# Substitutions in an antibody against the phage tail tube protein GTA-gp10: what helps and what doesn't

The target is GTA-gp10, a phage tail tube protein from Roseobacteraceae, and the sequence used may be only one domain of it. The binder is an antibody Fv with a heavy chain (HC) and a light chain (LC). Nothing here was measured: the structures and the binding effects alike were computed.

Target: MSARRGAIPFEVDGTTFQMRFSVNAMLAYEDKFGENFVGALREMEDKDVPDFKRLRGLFWAGVGPDQISVEEAGELISDVGFSGAVALITQAAQAAFPEAVADKADDQGNAAAGGKPREKAKAST

Starting antibody: VH: EVQLVESGGGLVQPGGSLRLSCAASGFTFSLNSMVWVRQAPGKGLEWVAFILLDGSKKYYADTMKGRFTISRDNSKNTLYLQMNSLRAEDTAVYYCTRALILNPELEVWGQGTLVTVSS VL: DIQMTQSPSSLSASVGDRVTITCSASSSVEYVYWYQQKPGKSPKPWIYRTSNLYSGVPSRFSGSGSGTDFTLTISSLQPEDFATYYCQHQYNYKWTFGQGTKVEIK

Computed backbone of the complex, before any changes:
Amino acid sequence: MSARRGAIPFEVDGTTFQMRFSVNAMLAYEDKFGENFVGALREMEDKDVPDFKRLRGLFWAGVGPDQISVEEAGELISDVGFSGAVALITQAAQAAFPEAVADKADDQGNAAAGGKPREKAKAST
Amino acid sequence: EVQLVESGGGLVQPGGSLRLSCAASGFTFSLNSMVWVRQAPGKGLEWVAFILLDGSKKYYADTMKGRFTISRDNSKNTLYLQMNSLRAEDTAVYYCTRALILNPELEVWGQGTLVTVSS
Amino acid sequence: DIQMTQSPSSLSASVGDRVTITCSASSSVEYVYWYQQKPGKSPKPWIYRTSNLYSGVPSRFSGSGSGTDFTLTISSLQPEDFATYYCQHQYNYKWTFGQGTKVEIK
Repeated sequence: MSARRGAIPFEVDGTTFQMRFSVNAMLAYEDKFGENFVGALREMEDKDVPDFKRLRGLFWAGVGPDQISVEEAGELISDVGFSGAVALITQAAQAAFPEAVADKADDQGNAAAGGKPREKAKAST
Repeated sequence: EVQLVESGGGLVQPGGSLRLSCAASGFTFSLNSMVWVRQAPGKGLEWVAFILLDGSKKYYADTMKGRFTISRDNSKNTLYLQMNSLRAEDTAVYYCTRALILNPELEVWGQGTLVTVSS
Repeated sequence: DIQMTQSPSSLSASVGDRVTITCSASSSVEYVYWYQQKPGKSPKPWIYRTSNLYSGVPSRFSGSGSGTDFTLTISSLQPEDFATYYCQHQYNYKWTFGQGTKVEIK
């Protein structure tokens, strides 16, 4: 199977998978979990340790909702490790959104309702 | 609290080498990509290098090509910059920063370490 | 690669003045990011995604723009605003800064 532009390959036990945040991956995530895809990615970066449900959902959407179940995504994350999973998602996000993510309407004064300060770097855990 | 502490700067002759370190604490280092940024005296900010959180990808500014190597040791929560073939124009304060992709502003900065390249 | 050009390189202004700094990209970019830096200090994030103020940034600051042209505006300059301001963009794992704009007291 040919890799599409922005696909990030990885291997588990001799099987090659690809992670890609296509429009369909984004829609599958939103349909399944009922939250905005871009917001979920942004929140993942803002946390010191990602929310595990969100990490698994993003991973699942990126590998392919027709290729694996959400539960299988959890097993793949265990196989590549949390650091490996975050690295794959980071690369897929860079490939899908090379100029940092948000739609223009969300940034043009509409952020007051959901705009969170970026204070995570100062937070004690 | 999140802290980044650079060290290893000093005076070095042209053509020499220096290894900078950045000790990280207060966050999960292995889940964060990192960059080096420098600032020559009286000049602006200049990005130097990027390393992915697992060390698998590295990117450099063109002016550092072949002379600088970024690396990390996640077991020691430490970022490194190996600088070889140093030139006078490499004189700068070197900062390490934590790098995100979807939120690419460089949020957490160390105090910097001064590298002076002079005869 | 994308080049970021700030204008002016420096300016002198009085307390109470309206100050506008521009940042021009060599190609269209989605967002720019702004930093404030005071002498002897590390840069501080100031504005993210073009127009959103970082926590603790006074409301007299604003950011705007799209495409290749972006601005940072201070509606009424205060003594603590004298600093150097940098714009920044990230593309393909590369961070690019403008040359900086130094704001000085007149």

Residues are numbered sequentially along each chain, not by an antibody scheme.

The modelled site combined two helical stretches of the target, one around Leu41 to Glu45 and one from Ser83 to Gln94, with a loop at Pro98 to Ala102. In the starting antibody, HC CDR-H1 and CDR-H2 lay mostly along the second helical stretch, CDR-H3 reached between the two, and the LC covered much of the loop. The site is mixed: greasy patches (Leu41, Val86, Ala87, Ala93) sit beside charged residues (Arg42, Glu45, Asp46, Glu99).

Each design below carried two substitutions and was compared with the reference, meaning the best design so far.

## HC p.Leu102Phe with LC p.Tyr54His

In comparison to the starting antibody, the binder carrying these two substitutions showed a predicted gain in affinity for the target, and it became the reference. HC Leu102, in CDR-H3, had touched target Leu41, Glu45, Ala93 and Val101. Phe102 kept the first three, gave up Val101, and added Met44 and Thr90, while its backbone hydrogen bond to Glu45 remained. LC Tyr54, in CDR-L2, had rested against target Arg118, and His54 made no lasting contact. The broader reach of the aromatic ring is a likely reason for the gain, though the pair was not separated and the whole pose shifted.

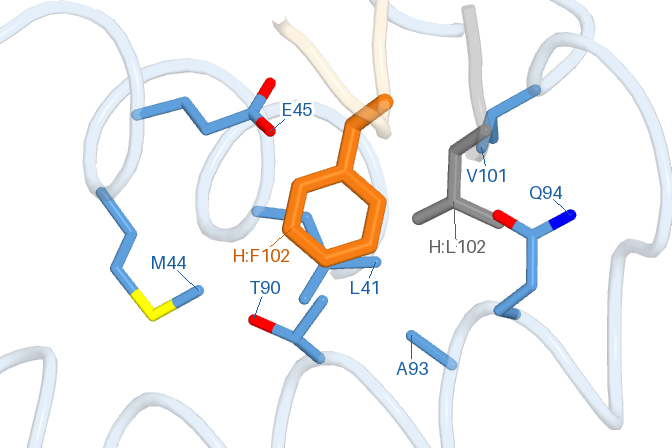
Close-up of HC p.Leu102Phe, with the old side chain in gray, the new one in orange and target residues including Leu41, Met44, Glu45 and Thr90 in blue. These views use one predicted model apiece and draw its polar contacts as dashes; the text counts only contacts that most of the models share.

## HC p.Lys57Asn with HC p.Glu105Gln

Following these substitutions, the binder was predicted to bind the target far more weakly, so the reference stayed as it was. HC Lys57, in CDR-H2, had lain against target Gln91. The shorter Asn57 hardly reached it. HC residue 105, in CDR-H3, had no lasting target contact in either form. The pose also moved, and HC Phe102 lost Met44 and Thr90. Asparagine's shorter side chain probably explains the lost Gln91 contact, but the contacts do not fully account for so large a drop.

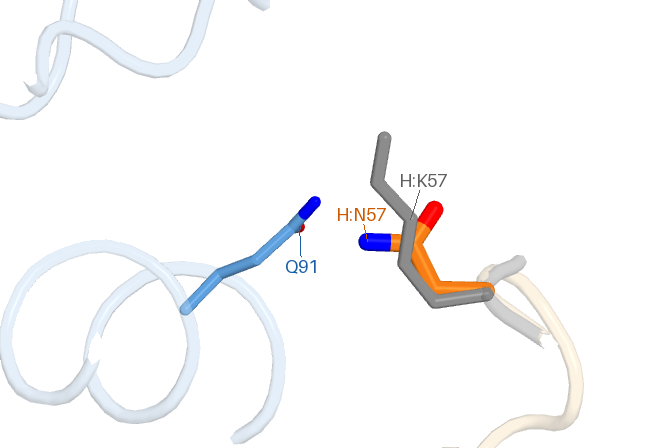
Close-up of HC p.Lys57Asn beside target Gln91.

## HC p.Leu53Tyr with HC p.Leu100Phe

With these two substitutions made, the binder was expected to grip the target much more loosely than the reference did, and it was not carried forward. HC Leu53, in CDR-H2, had sat against target Ser83, Val86 and Ala87, and HC Leu100, in CDR-H3, against Glu45. The model gave no reliable placement for the new pair, so there are no new contacts to read. One possible reason is that tyrosine brought a polar hydroxyl to a largely nonpolar spot, but Phe100 may have contributed just as much.

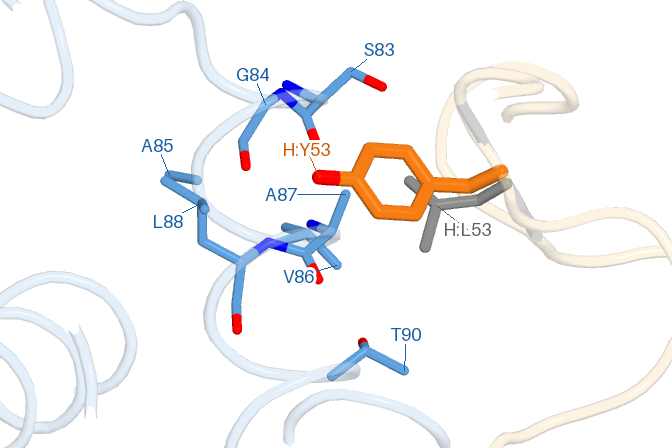
Close-up of HC p.Leu53Tyr, the variant laid onto the earlier design's pose, near target Ser83, Val86 and Ala87.

## HC p.Leu53Met with HC p.Phe102Trp

This pair of changes was predicted to hurt binding badly, and the reference was kept. Both positions had been busy: Leu53 against target Ser83, Val86 and Ala87, and Phe102 among Leu41, Met44, Glu45, Thr90 and Ala93. Again the model could not place the variant with confidence. Tryptophan is larger than phenylalanine and may have been too big for the space, but the design cannot say which substitution did the damage.

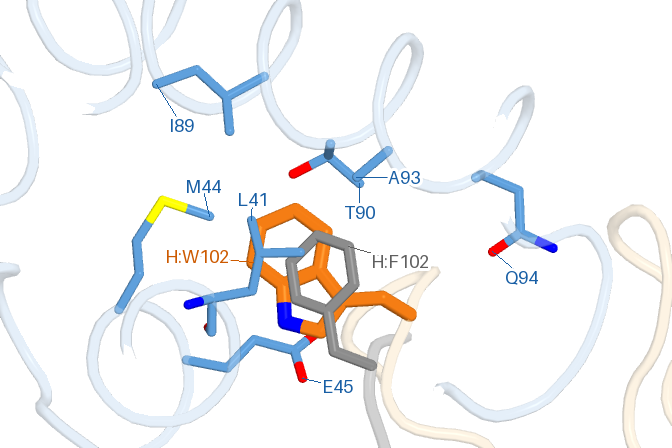
Close-up of HC p.Phe102Trp, the variant laid onto the earlier design's pose, near target Leu41, Met44, Glu45, Thr90 and Ala93.

## HC p.Leu53Ile with LC p.Asn52Met

In comparison to the reference, the binder carrying this pair showed a large predicted loss of affinity for the target, and it was dropped. LC Asn52, in CDR-L2, had made no lasting target contact, whereas HC Leu53 still held its place against Ser83, Val86 and Ala87. Isoleucine is as greasy as leucine but branches differently, so shape may have mattered. No trustworthy pose came out for the variant, which leaves that as a guess.

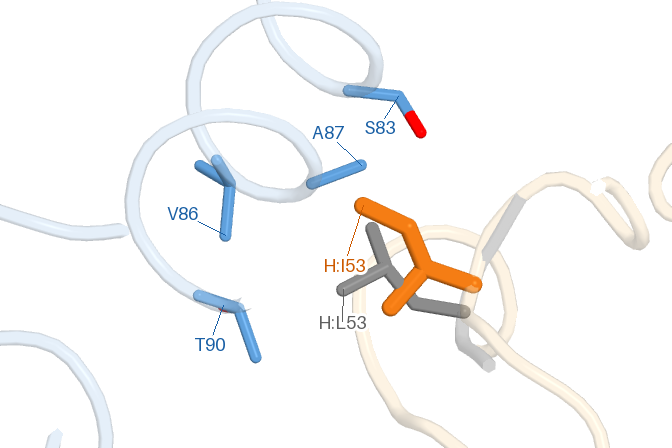
Close-up of HC p.Leu53Ile, the variant laid onto the earlier design's pose, near target Ser83, Val86, Ala87 and Thr90.

## HC p.Phe102Leu with LC p.Tyr91Glu

Following these substitutions, the binder was predicted to bind the target far more weakly, and the reference did not change. The first one restored the leucine of the starting antibody, giving up the wider phenylalanine. The second altered CDR-L3, where LC Tyr91 had lain against target Pro98 and Glu99. Glutamate there would place a negative charge near the negative Glu99, a plausible source of repulsion. The model settled on no dependable pose, and the two effects remain tangled.

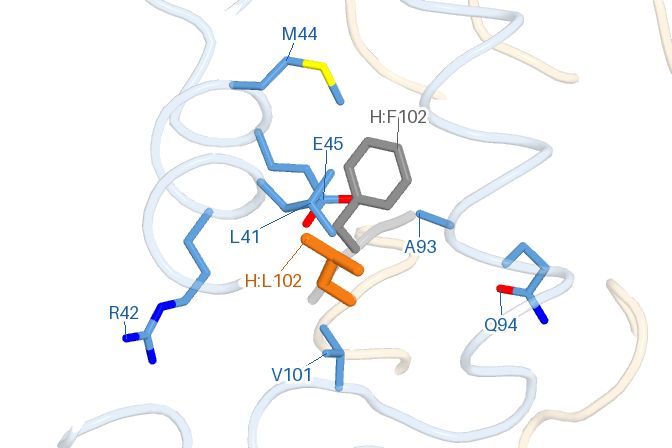
Close-up of HC p.Phe102Leu near target Leu41, Met44, Glu45 and Ala93.

## HC p.Leu106Lys with LC p.Arg49His

With these substitutions made, the binder was predicted to grip the target more tightly than the reference did, and it became the new reference. HC Leu106, in CDR-H3, had no lasting contact, while Lys106 formed a salt bridge with target Asp46. LC Arg49, in CDR-L2, had sat near the like-charged Arg42, and His49 instead touched Ala100. As the pose shifted, HC Asn103 also gained a side-chain hydrogen bond to the backbone of Arg42. The new pairing of opposite charges at Asp46 is the likeliest contributor, though the design did not isolate it.

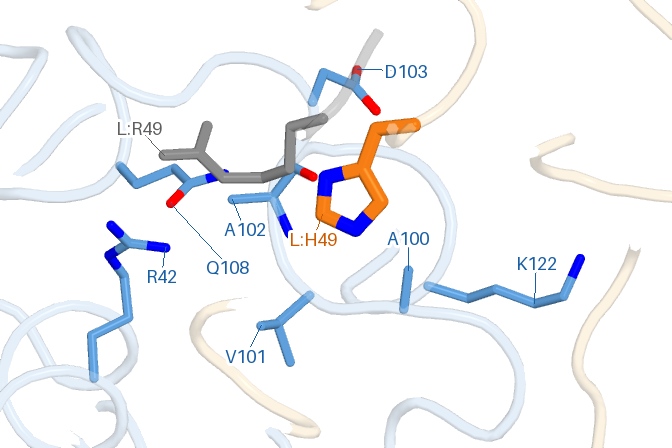
Close-up of LC p.Arg49His near target Arg42, Ala100, Val101 and Ala102.

## HC p.Asn103Ser with LC p.Tyr93Gln

This pair was predicted to hurt binding, and the reference was retained. HC Asn103, in CDR-H3, had bonded with target Arg42 and Glu45. Ser103 kept its hydrogen bonds to Glu45 but lost every contact with Arg42, probably because its side chain is shorter. LC Gln93, in CDR-L3, still touched Gln94 as Tyr93 had. Some HC contacts with Thr90 and Gln94 were gained, evidently without making up the difference.

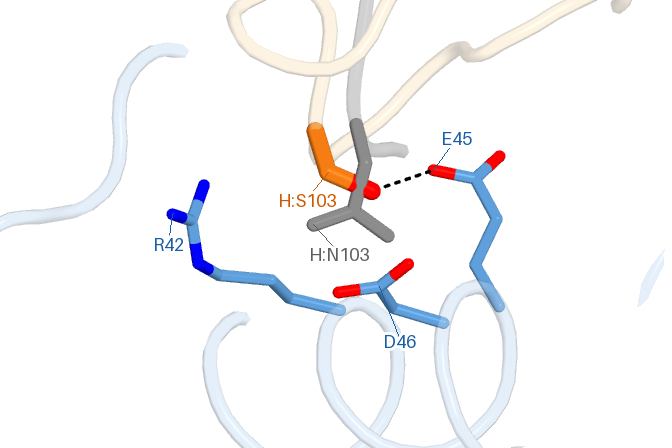
Close-up of HC p.Asn103Ser near target Arg42, Glu45 and Asp46.

## HC p.Ser30Gly with HC p.Asp54Ala

In comparison to the reference, the binder carrying these substitutions showed a large predicted loss of affinity for the target, and it went no further. HC Ser30, in CDR-H1, had only grazed target Ser83, and Gly30 made no lasting contact. HC Asp54, in CDR-H2, had rested against Ala87, and Ala54 kept just a faint touch there and on Ser83. Both replacements are smaller, which fits the thinner contact, but these modest changes do not explain the size of the loss.

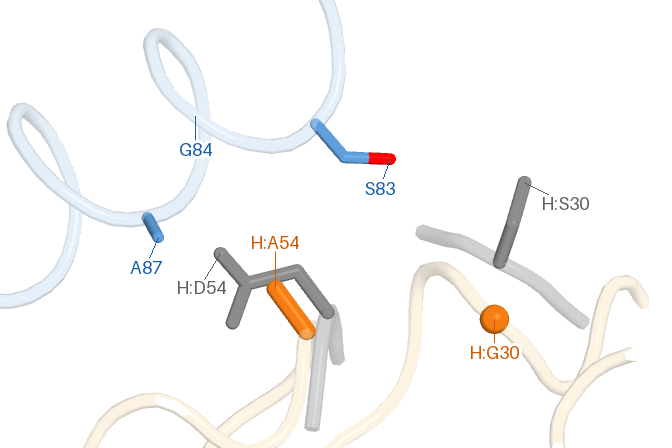
Close-up of HC p.Ser30Gly and HC p.Asp54Ala near target Ser83, Gly84 and Ala87.

## HC p.Leu53Ile with LC p.Glu30Asp

Following these substitutions, the binder was predicted to bind the target more weakly, so the reference stood. HC Ile53 kept target Val86 but exchanged Ala87 for Thr90. LC Asp30, in CDR-L1, kept its backbone hydrogen bond to Glu99 and touched that residue more closely, still with like charges facing each other. Isoleucine's different branching may explain the altered HC contact, though either substitution could have caused the loss.

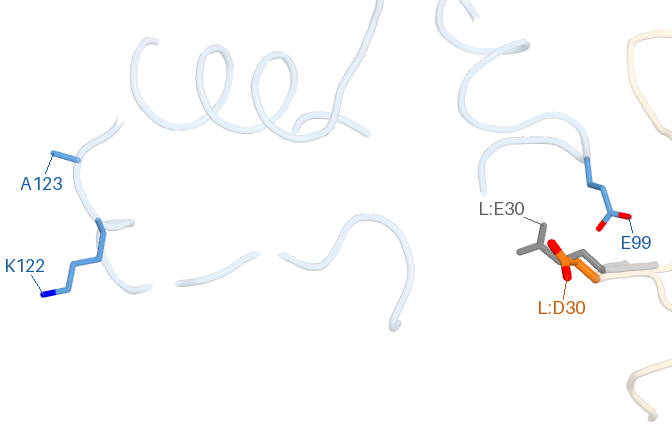
Close-up of LC p.Glu30Asp near target Glu99, Lys122 and Ala123.

## HC p.Ile101Leu with LC p.His49Arg

With these substitutions made, the binder was predicted to grip the target about as tightly as the reference did, and the reference was left in place. HC Leu101, in CDR-H3, kept its backbone hydrogen bond to target Glu45 and added contacts with Ala93 and Gln94. LC Arg49 came back near the like-charged Arg42, but it also formed a side-chain hydrogen bond to the backbone of Val101 and touched Ala102. HC Phe102 lost Thr90. Gains and losses may simply have cancelled out.

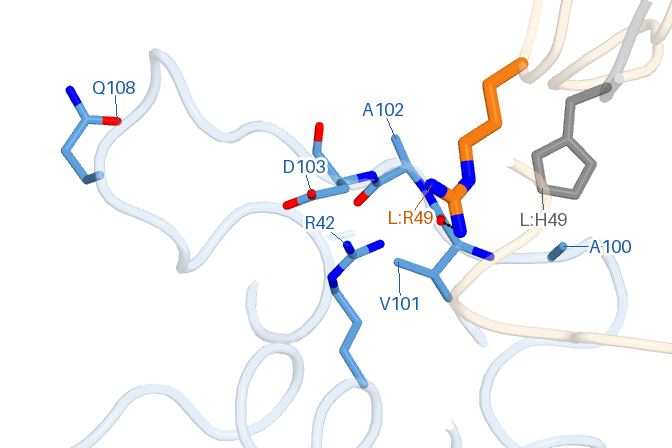
Close-up of LC p.His49Arg near target Arg42, Ala100, Val101 and Ala102.

## HC p.Asn32Lys with LC p.Tyr93Phe

This pair was predicted to help binding, and it became the new reference. HC Asn32, in CDR-H1, had made no lasting contact, whereas the side chain of Lys32 formed a hydrogen bond to the backbone of target Glu45. LC Phe93 kept Gln94 and added Thr90. Lysine's longer, polar side chain probably made the new bond possible, but the share owed to each substitution is unknown.

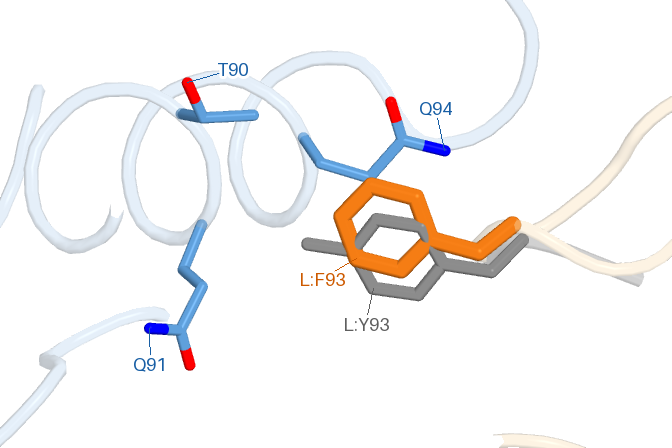
Close-up of LC p.Tyr93Phe near target Thr90, Gln91 and Gln94.

## HC p.Phe102Lys with HC p.Lys106His

In comparison to the reference, the binder carrying these substitutions showed a large predicted loss of affinity for the target, and it was set aside. Phe102 had touched target Leu41, Arg42, Glu45, Thr90, Ala93 and Val101. Lys102 kept contact with Ala93, retained the backbone hydrogen bond to Glu45, and gained a side-chain one to the backbone of Phe97. His106 lost the salt bridge with Asp46. Putting a charge where a greasy ring had been is a likely cost, compounded by the lost salt bridge.

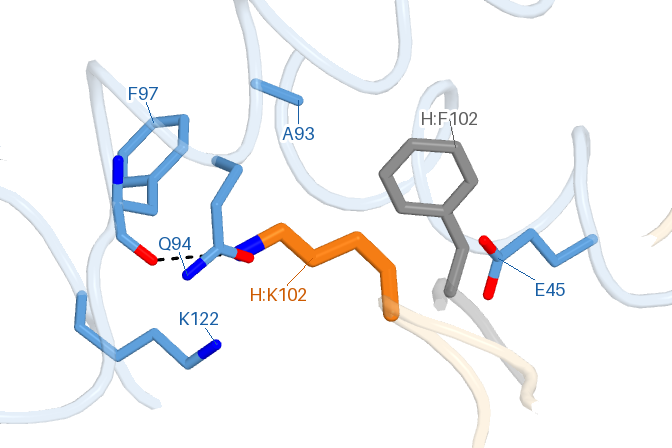
Close-up of HC p.Phe102Lys, the old binder laid onto the new pose, near target Glu45, Ala93, Gln94 and Phe97.

## HC p.Leu53Phe with HC p.Ser56Leu

Following these substitutions, the binder was predicted to bind the target about as strongly as before, so the reference was unchanged. HC Phe53 kept target Ser83 and Val86 and exchanged Ala87 for Phe82. HC Leu56, in CDR-H2, made only a slight contact, as Ser56 had. HC Thr28 lost its hydrogen bonds to Asp48, while HC Leu31 and Leu52 picked up new neighbors. Phenylalanine is also nonpolar, which may be why this spot accepted it.

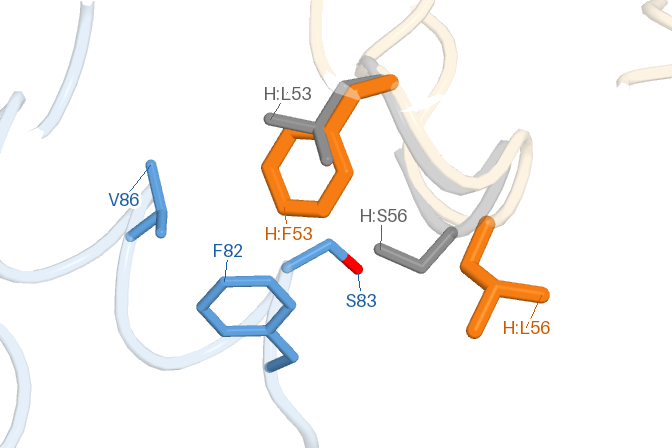
Close-up of HC p.Leu53Phe and HC p.Ser56Leu, the old binder laid onto the new pose, near target Phe82, Ser83 and Val86.

## The best design

The best overall was the binder that paired HC p.Asn32Lys with LC p.Tyr93Phe on top of the earlier accepted substitutions. It was predicted to bind far more strongly than the starting antibody.

Final antibody: VH: EVQLVESGGGLVQPGGSLRLSCAASGFTFSLKSMVWVRQAPGKGLEWVAFILLDGSKKYYADTMKGRFTISRDNSKNTLYLQMNSLRAEDTAVYYCTRALIFNPEKEVWGQGTLVTVSS VL: DIQMTQSPSSLSASVGDRVTITCSASSSVEYVYWYQQKPGKSPKPWIYHTSNLHSGVPSRFSGSGSGTDFTLTISSLQPEDFATYYCQHQYNFKWTFGQGTKVEIK

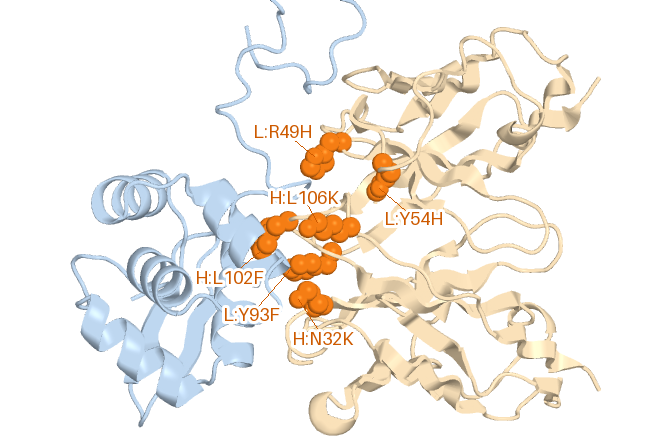
The whole final complex, with the target in pale blue, the binder in pale orange, and the side chains that differ from the start as orange spheres.

## What this target wants from a binder

The predictions favored a CDR-H3 that is greasy at one point and charged at another. At HC 102, phenylalanine suited the space between target Leu41, Glu45, Thr90 and Ala93; designs with leucine, tryptophan or lysine there all fared much worse, though each carried a second substitution. At HC 106, lysine suited Asp46, and at HC 103, asparagine served both Arg42 and Glu45.

HC 53 wanted a nonpolar side chain against Ser83 and Val86. Leucine was the safe choice and phenylalanine looked tolerable, while the designs with isoleucine, methionine or tyrosine all lost out. Lysine at HC 32 and HC 57, and aspartate at HC 54, also look worth keeping, with the same caution about paired substitutions.

On the LC, an aromatic residue at 93 suited Thr90 and Gln94, and Tyr91 suited Pro98 and Glu99. Position 49 seemed flexible, since histidine and arginine came out level when HC 101 changed too. The things to avoid are a charge at HC 102, trimmed side chains where CDR-H2 meets the helix, and, more tentatively, added negative charge near Glu99.